Designing a minibinder for a YEATS domain-containing protein

The surface this binder covers is made mostly of loops, with a little strand alongside, and mixes aromatic rings with charged and polar side chains. It belongs to a YEATS domain-containing protein from Aphidomorpha, and the sequence may represent one domain. The binder has 66 residues and three helices. All structures and binding outcomes here are computed, and none comes from an experiment.

Target sequence: MATNDLTRVKGTSIVKPIIYGNTAKYFGQKRHEDGHTHKWCVYVRPYVDEDIGTWVKKVHFKLHDSYESPTRVVQKPPFEVSETGWGEFELVIKIFFQDTSERPVTLYHVLKLYSNGQDSELSEKPVLSEFYEEIIFQDPSTYMKYVLNDTLSKNPPIVEQNLHYERIKKTTVEKMIKSRKRVQEHTVMYKERLKKLRDTINKFKDEICALQSQCSSSTLR

Starting binder: RRRRQERIAKFVEDQIRLYARRGELASHYPRISSYLEHAYEHGGITREDYERLMRLLRRLVAEEER

Predicted starting complex, target first:
């Protein structure tokens, strides 16, 4: 193991995909003591099923200064912070890596509590605002390359990991099928709406044309 | 207490400017104005800050709707 090897591996790029963002849910009423209306959770998660703690050392979540101890440090997965509030603000998320020679990554996220564009009526439906991002390690140290490749090259040993792999594969396929089906359903729905609108527009065009002809005949007389 | 009032006022102002930058301030006006009234009624902000923030809120909403 080359834990002491800090030499850079030139010409190598390693990409680690992540997801970051927040969930939020309305309490159902405004809390009297502070006026808070929602509970929320901000997080950084791996995009693929991996232990992100093998290459991420800690994550700092910088909340708005109005929160007590607004810099929240999380040193073990899950990298997340849960709080309550009423207002949306920009969080600063700083990701520190196990190899301290790699500069930390800073992400900015506007906390989302309210559904887009909707009126004063608060919904009990959870709100989700999350984004995909790729962390790129350019010319990593030999040590960091080893750590990053260990998670990337952890394809299952055939015996013990077959059941785990099959479960992940099945879940992933199920998620993909559900996503495709949902997109298909929306596509069909929008096609039907467009057809109805086109038919309605054509009916109005015909009515306008008929009225114009009728009006022109009257004018000649 | 004064420090708490200042933090609340700053938070509300930051909310107003955030939504204004994104062109969404008008849709959030009822929630922000309701919180300002609540905070003022409960001593969470000063009268000076309440009036200032309400004026800012109304002005920026008017600008957004043009």
């Amino acid at each position: 193991m080359a834990t002491n090897d800090l030499t850079r591996v030139k010409g190598t790029s390693i990409v680690k995909p992540i997801i970051y963002g927040n969930t939020a849910k309305y309490f159902g009423q405004k809390r009297h003591e502070d006026g808070h209306t929602h509970k929320w959770c901000v997080y950084v998660r791996p995009y693929v099923d991996e232990d992100i703690g093998t290459w991420v050392k800690k994550v700092h979540f910088k909340l708005h200064d109005s929160y007590e101890s607004p810099t929240r440090v999380v040193q073990k997965p899950p990298f997340e912070v849960s709080e309550t509030g009423w207002g949306e603000f920009e969080l600063v998320i700083k990701i520190f890596f196990q190899d301290t020679s790699e500069r930390p990554v800073t992400l900015y996220h506007v906390l989302k509590l309210y559904s887009n564009g909707q009126d004063s009526e608060l919904s009990e439906k959870p709100v989700l605002s999350e984004f995909y991002e790729e962390i790129i390690f350019q010319d990593p140290s030999t040590y960091m390359k080893y750590v990053l490749n260990d998670t990337l090259s952890k394809n299952p040993p055939i015996v013990e990991q077959n059941l785990h792999y099959e479960r992940i594969k099945k879940t992933t396929v199920e998620k993909m099928i559900k996503s495709r089906k949902r997109v298909q359903e929306h596509t069909v729905m929008y096609k039907e709406r467009l057809k109805k609108l086109r038919d309605t527009i054509n009916k109005f065009k015909d009515e306008i044309c008929a009225l114009q002809s009728q009006c022109s005949s009257s004018t000649l007389r | 207490r004064r420090r708490r009032q200042e933090r609340i006022a700053k938070f509300v102002e930051d909310q107003i400017r955030l939504y204004a930058r994104r062109g969404e301030l008008a849709s959030h006006y009822p929630r922000i104005s309701s919180y300002l009234e609540h905070a003022y009624e409960h001593g969470g902000i000063t009268r000076e800050d309440y009036e200032r923030l309400m004026r800012l809120l109304r002005r920026l909403v008017a600008e957004e709707e043009r």

Each design mutates the template, meaning the best binder so far, and is compared with it. Mutations are always in the binder, and target residues are identified as such.

1. Problem: What happens to predicted binding if we go with Phe11→Tyr + Gln15→Met + His28→Met + Ser34→Ala? Solution: It weakens, and the template stays. The new binder cannot be placed reliably. In the template's first helix, Phe11 nestles among target His64, Ser66, Trp86, Gly87 and Phe89, and Gln15 hydrogen-bonds to the target's Glu88 backbone. In the second, Ser34 bonds to target Lys30, while His28 is peripheral. Lost hydrogen bonds or an awkward hydroxyl at 11 could be responsible.

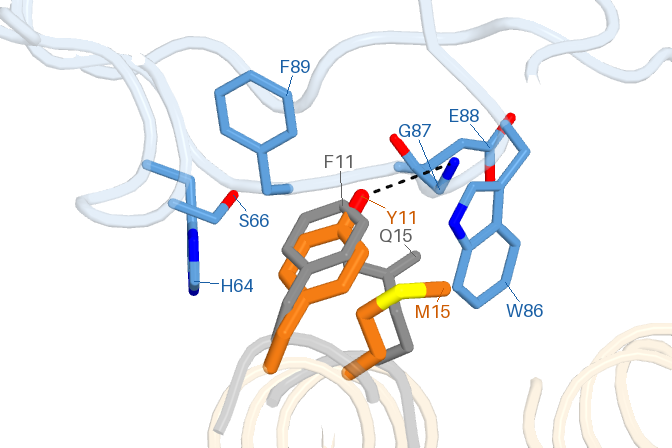
Phe11→Tyr and Gln15→Met near target His64, Trp86 and Glu88, with old side chains gray, new ones orange and target residues blue. In every panel, a dashed line is a polar contact in that particular model; some don't hold up in repeat predictions, and the text doesn't count them.

2. Problem: Does Arg7→Met + Gly44→Leu strengthen or weaken the modelled complex? Solution: It strengthens it, and this becomes the template. In helix 1, Arg7 rests on target Ser66, whereas Met7 covers Asp65 as well. Leu44 gives a binder loop a new contact with target Asp34. Either added patch of packing could explain the gain.

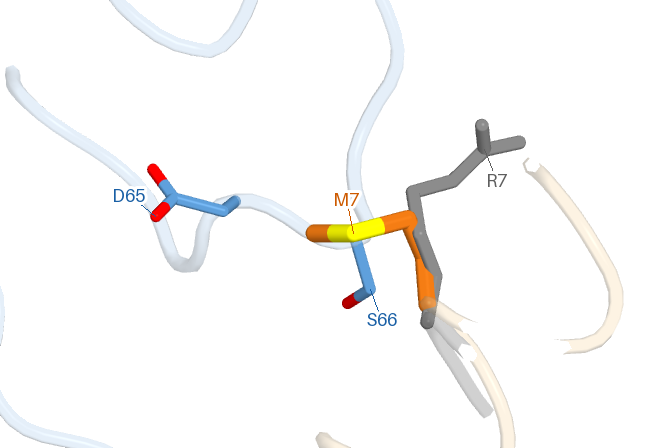
Arg7→Met beside target Asp65 and Ser66.

3. Problem: Is predicted binding preserved, improved or reduced following His38→Phe + Glu65→Leu? Solution: Improved, and both mutations carry forward. In helix 2, His38 lies against target Lys30, His32 and Gly35 and bonds to the His32 backbone. Phe38 gives up that bond and lies against Lys30, Asp34 and Gly35. A less polar ring may suit this loop, though position 65, in helix 3 and clear of the target, could contribute indirectly.

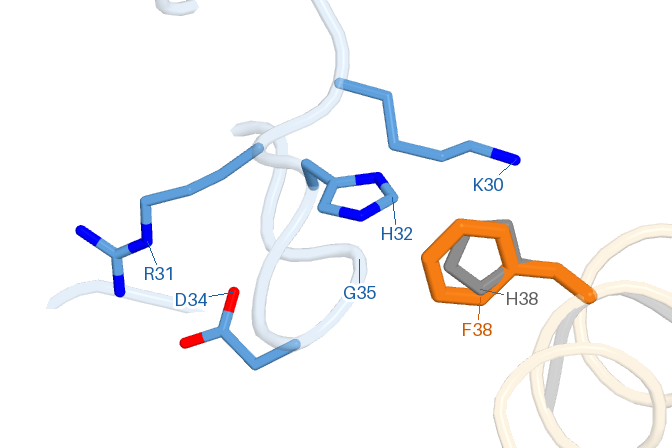
His38→Phe near target Lys30, His32, Asp34 and Gly35, with the old binder laid onto the new pose.

4. Problem: How does computed binding respond to Met7→His + Tyr35→Asn? Solution: It gets weaker, so we keep the template. His7 trades packing on target Asp65 for a bond to its backbone. In helix 2, Asn35 still touches target Trp86 and adds hydrogen bonds to that residue's backbone and to target Lys30, but the binder's Gln15 loses contact with Trp86. The new bonds apparently cannot repay the loss of nonpolar surface.

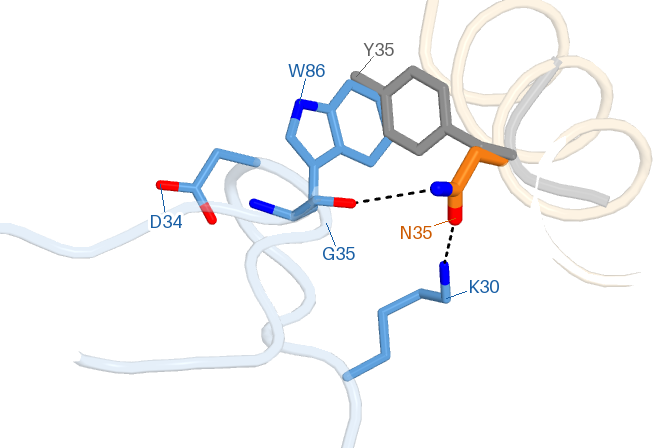
Tyr35→Asn among target Lys30, Asp34, Gly35 and Trp86.

5. Problem: Is the modelled complex stronger or weaker with Arg4→Lys + Asp14→Gln? Solution: Much weaker, and neither mutation is kept. Arg4 only grazes target Glu33 and Asp34, and Lys4 makes no lasting contact. In helix 1, Gln14 keeps the hydrogen bond to target His64 but no longer packs against it. A short, negative side chain may suit that histidine better. Still, contacts appear elsewhere, so these changes hardly explain so large a drop.

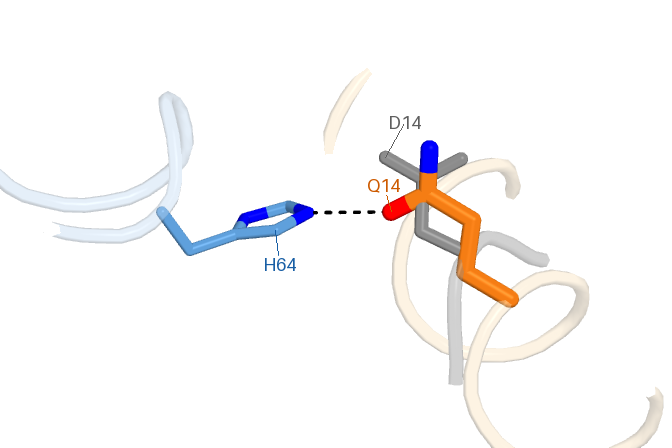
Asp14→Gln next to target His64.

6. Problem: Does Glu6→Arg + Gln15→Met + Leu18→Met + Leu44→Gly preserve, improve or reduce predicted binding? Solution: It roughly preserves it, and the template stands. Position 6 stays clear of the target. Met15 still covers target Trp86 and Gly87 without the Glu88 backbone bond, and Gly44 gives up target Asp34. In helix 1, Met18 settles onto target Glu88, Phe89 and Val110, which Leu18 only brushes. Gains and losses may cancel.

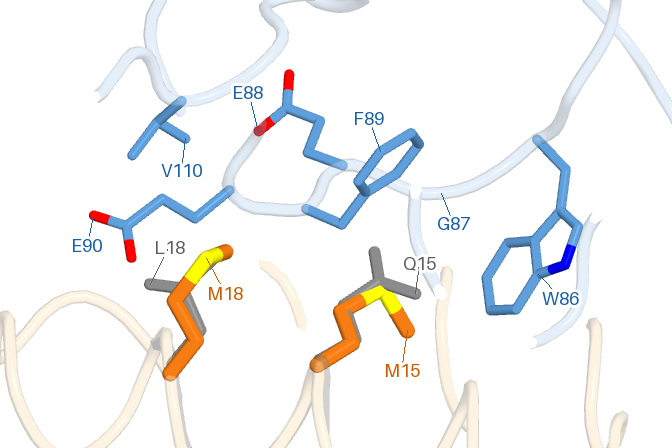
Gln15→Met and Leu18→Met near target Trp86, Glu88, Phe89 and Val110.

7. Problem: What happens to predicted binding with Phe38→Tyr + Leu65→Gln? Solution: Very little, so the template is unchanged. Tyr38 keeps the contacts with target Lys30, Asp34 and Gly35 and adds bonds to the His32 and Gly35 backbone. The binder's Leu44 slips off target Asp34, and position 65 remains outside the interface. Either ring seems acceptable at 38, perhaps because the new bonds merely replace bonds to water.

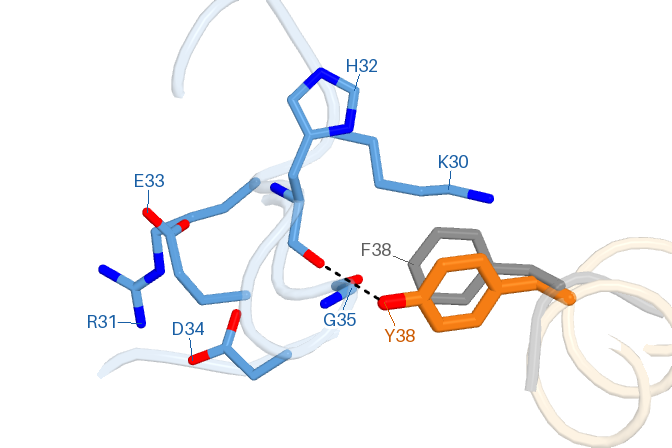
Phe38→Tyr beside the target stretch from Lys30 to Gly35.

8. Problem: Does Phe11→Tyr + Asp14→Pro + Leu18→Ile + Tyr19→Phe strengthen or weaken the modelled complex? Solution: It weakens it greatly, and the design is dropped. No dependable pose emerges. Proline tends to disrupt helices and cannot reproduce Asp14's bond to target His64. Phe19 lacks the hydroxyl that Tyr19 offers target Glu88, while Ile18 alters a marginal contact. Tyr11 again accompanies an uncertain pose, which is suggestive but does not isolate it.

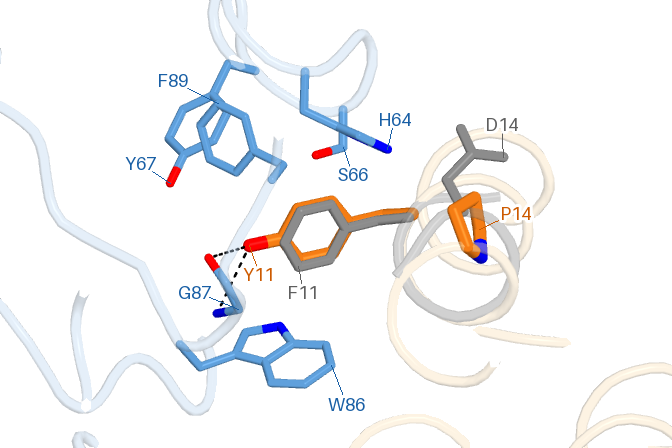
Phe11→Tyr and Asp14→Pro near target His64, Ser66, Trp86 and Phe89.

9. Problem: Is predicted binding preserved, improved or reduced following Val12→Thr + Gln15→Val? Solution: Improved, giving a new template. In helix 1, Thr12 touches target Trp86 just as Val12 does. Val15 keeps the packing on target Trp86 and Gly87 and loses the Glu88 backbone bond. A compact nonpolar group may fit this ring and glycine better than a flexible amide, though the contacts show no obvious gain.

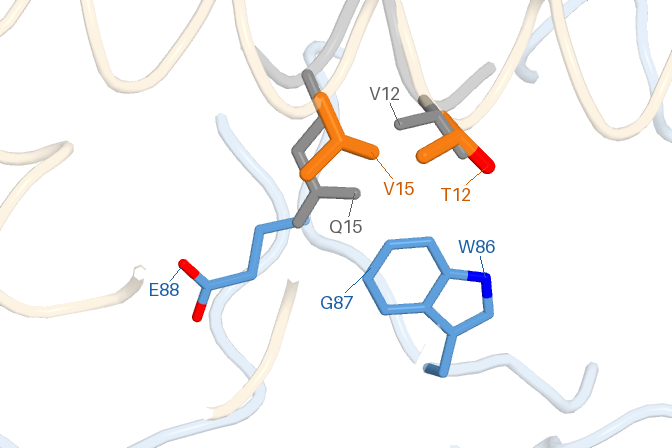
Val12→Thr and Gln15→Val by target Trp86, Gly87 and Glu88.

10. Problem: What becomes of computed binding if we go with Lys10→Arg + Val15→Gly + Ser34→Thr + Phe38→His? Solution: It falls sharply, and the template stays. Gly15 abandons target Trp86 and Gly87, and His38 holds target Lys30 but not His32 or Gly35. Positions 10 and 34 remain marginal. The binder's Tyr35 gains a bond to target Trp86, while its Asp14 stops packing on target His64. Thinner packing at several places is a plausible cause.

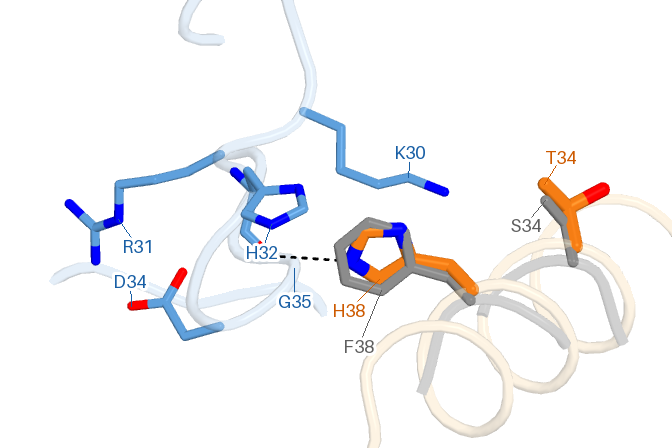
Ser34→Thr and Phe38→His near target Lys30, His32 and Gly35.

11. Problem: Does Phe11→Trp + Arg31→Thr make the modelled complex stronger or weaker? Solution: Far weaker, so both are discarded. Trp11 keeps phenylalanine's partners and also reaches target His36 and Tyr67, but the binder's Asp14 and Leu18 lose their packing on target His64 and Phe89, respectively. In helix 2, Thr31 still touches target Tyr114 but lacks Arg31's salt bridge to target Glu121. An oversized ring or that missing charge may outweigh the additions, which include a salt bridge from binder Lys10 to target Asp65.

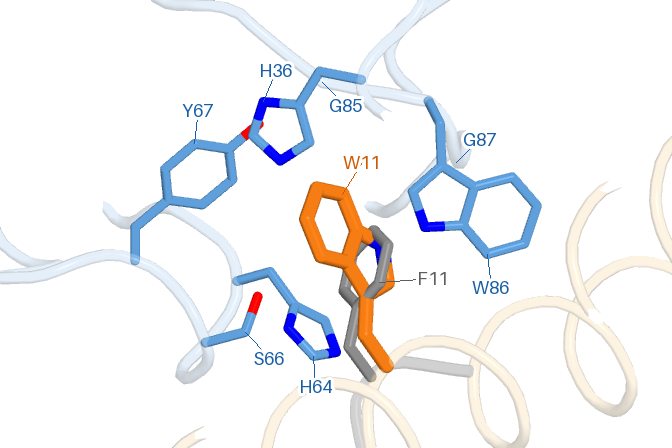
Phe11→Trp among target His36, His64, Tyr67 and Trp86.

12. Problem: Following Thr12→Val + Leu18→Met, is predicted binding preserved, improved or reduced? Solution: Preserved, and we keep the template. Val12 still meets target Trp86. Met18 spreads from target Phe89 onto Glu88 and Val110, while binder Val15 loses target Gly87 and binder His42 loses target His32. As in design 6, methionine's longer reach brings no evident net benefit.

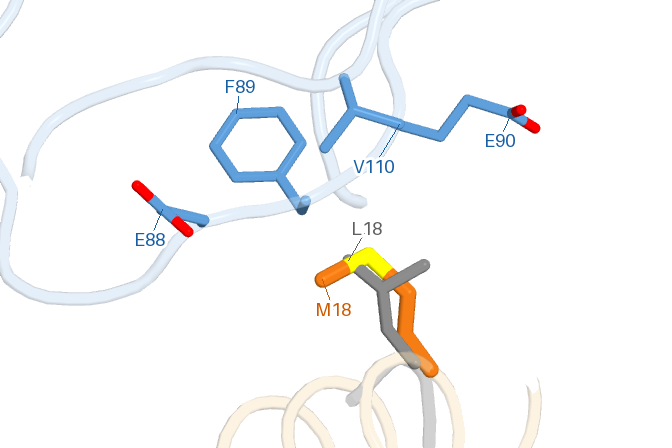
Leu18→Met beside target Glu88, Phe89 and Val110.

13. Problem: What happens to predicted binding with Tyr19→Trp + Ala26→Val + Ile32→Val + Arg55→Ala? Solution: It improves, and all four mutations enter the template. In helix 1, Trp19 retains the hydrogen bond to target Glu88 and extends its packing to target Trp86, Gly87 and Tyr114. The binder's His28 also settles against Tyr114. Positions 26 and 55 are off the interface, and 32 only skims target Trp86. The broad indole, with its hydrogen-bond donor, is the likeliest contributor, but is not tested alone.

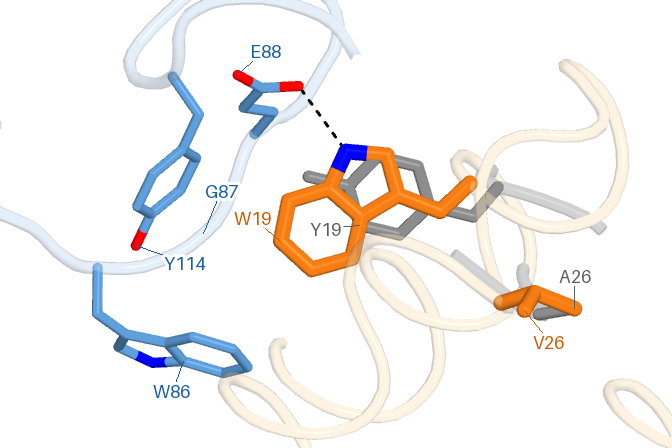
Tyr19→Trp and Ala26→Val, with target Trp86, Gly87, Glu88 and Tyr114.

14. Problem: Does Met7→Leu + Val32→Ile strengthen or weaken the modelled complex? Solution: It weakens it severely, and the template stands. The binder's placement becomes too uncertain to read contacts. Earlier templates accommodate Ile32, so suspicion falls on Leu7, whose branched side chain may not lie along target Asp65 and Ser66 as methionine does. Ile32 could also behave differently now that Trp19 is present.

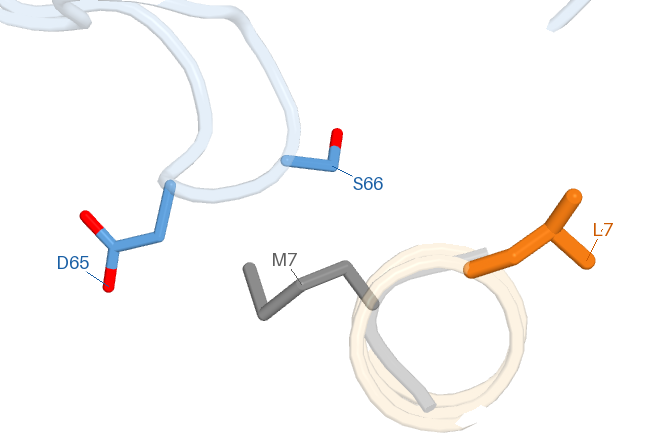
Met7→Leu beside target Asp65 and Ser66, with the variant laid onto the earlier design's pose.

15. Problem: Is predicted binding preserved, improved or reduced by Lys10→Gln + Phe11→Met? Solution: Reduced, so neither is kept. Met11 touches target His64, Ser66 and Phe89 but no longer Trp86 or Gly87, suggesting that a thin chain cannot replace the ring. Gln10, in helix 1, also gives up lysine's positive charge and its glancing contact with target Asp65.

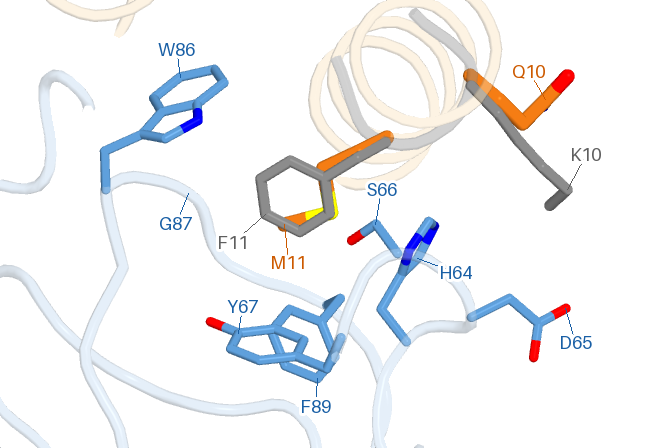
Lys10→Gln and Phe11→Met near target His64, Asp65, Trp86 and Phe89.

16. Problem: What happens to computed binding if we go with Tyr35→Phe + Arg66→Gln? Solution: It is roughly unchanged, and so is the template. Phe35 rests on target Trp86 as tyrosine does, so the hydroxyl appears dispensable. Position 66, at the binder's tail, makes no lasting contact with either side chain.

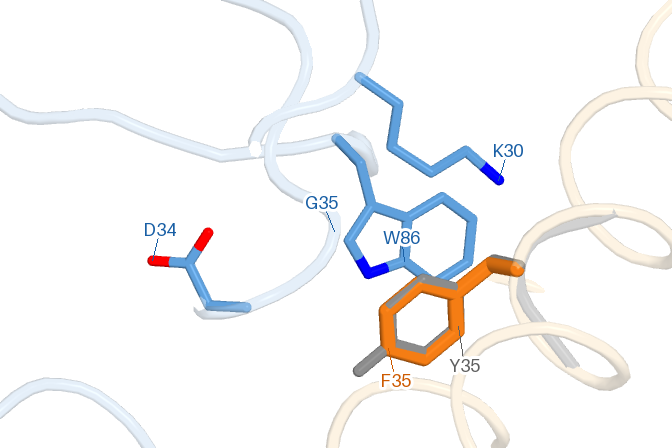
Tyr35→Phe near target Lys30 and Trp86, with the old binder laid onto the new pose.

17. Problem: Does Lys10→Gly + Tyr35→Phe strengthen or weaken the modelled complex? Solution: It weakens it, and the template stays. Phe35 again meets target Trp86, and its neutral showing in design 16 points to Gly10 as the cause. The light contacts with target His64 and Asp65 vanish, and binder Met7 loses Asp65 too. Glycine may loosen the helix, besides removing a charge that complements the aspartate.

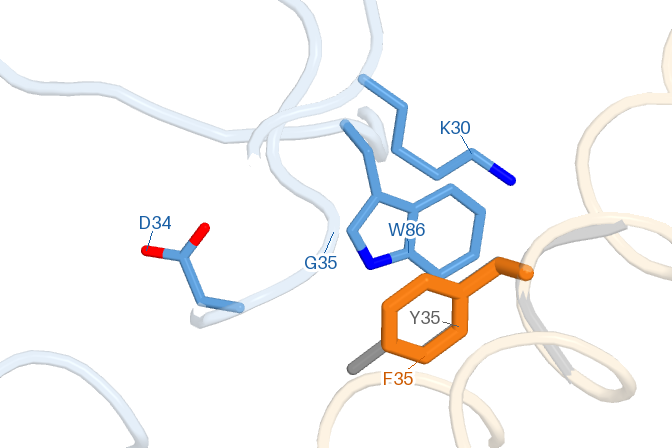
Tyr35→Phe with target Lys30, Asp34, Gly35 and Trp86.

18. Problem: Is predicted binding preserved, improved or reduced following Thr12→Val + Arg66→Gln? Solution: Preserved, leaving the template in place. The similarly shaped threonine and valine both touch target Trp86, and position 66 stays away from the target. This suggests that Val15 supplies most of the gain in design 9.

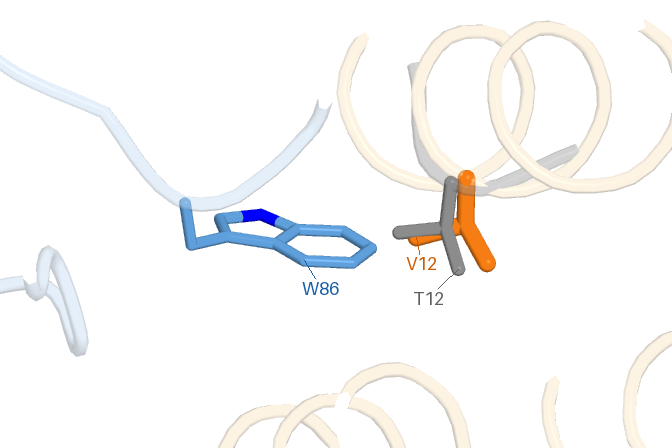
Thr12→Val beside target Trp86.

The best binder is design 13, which accumulates the mutations of designs 2, 3, 9 and 13. Its interface is modelled with confidence, and its predicted binding is far better than that of the starting binder.

Final binder: RRRRQEMIAKFTEDVIRLWARRGELVSHYPRVSSYLEFAYEHGLITREDYERLMALLRRLVAEELR

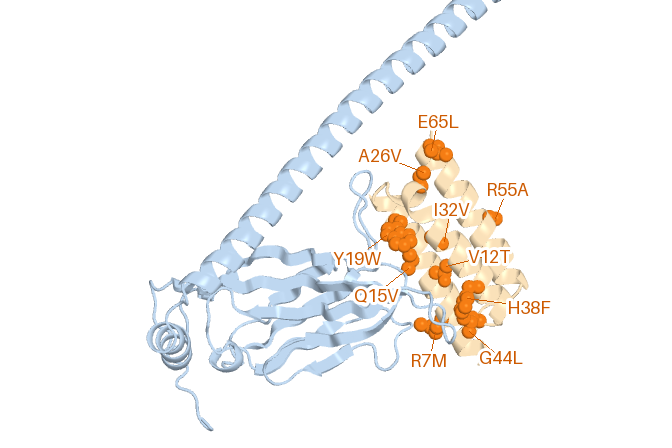
The whole final complex, with the target pale blue, the binder pale orange and side chains that differ from the start as orange spheres.

What does this target want? The predictions favor a first helix that packs closely over target His64 to Ser66 and Trp86 to Phe89. That means phenylalanine at binder position 11, flexible methionine at 7, aspartate at 14 facing target His64, compact valine at 15, and tryptophan at 19 to span target Trp86 and Tyr114 while bonding to Glu88. Lysine is worth keeping at 10. Position 12 takes threonine or valine, and 18 takes leucine or methionine.

On the second helix, the predictions favor phenylalanine or tyrosine both at 35, against target Trp86, and at 38, against the target's Lys30 to Gly35 loop. Arginine at 31, beside target Tyr114, is the safer choice.

They disfavor replacing Phe11 or Asp14, putting glycine or proline into the first helix, and trading nonpolar packing for extra hydrogen bonds. These preferences are inferred from mutations made in groups, and all of them await testing at the bench.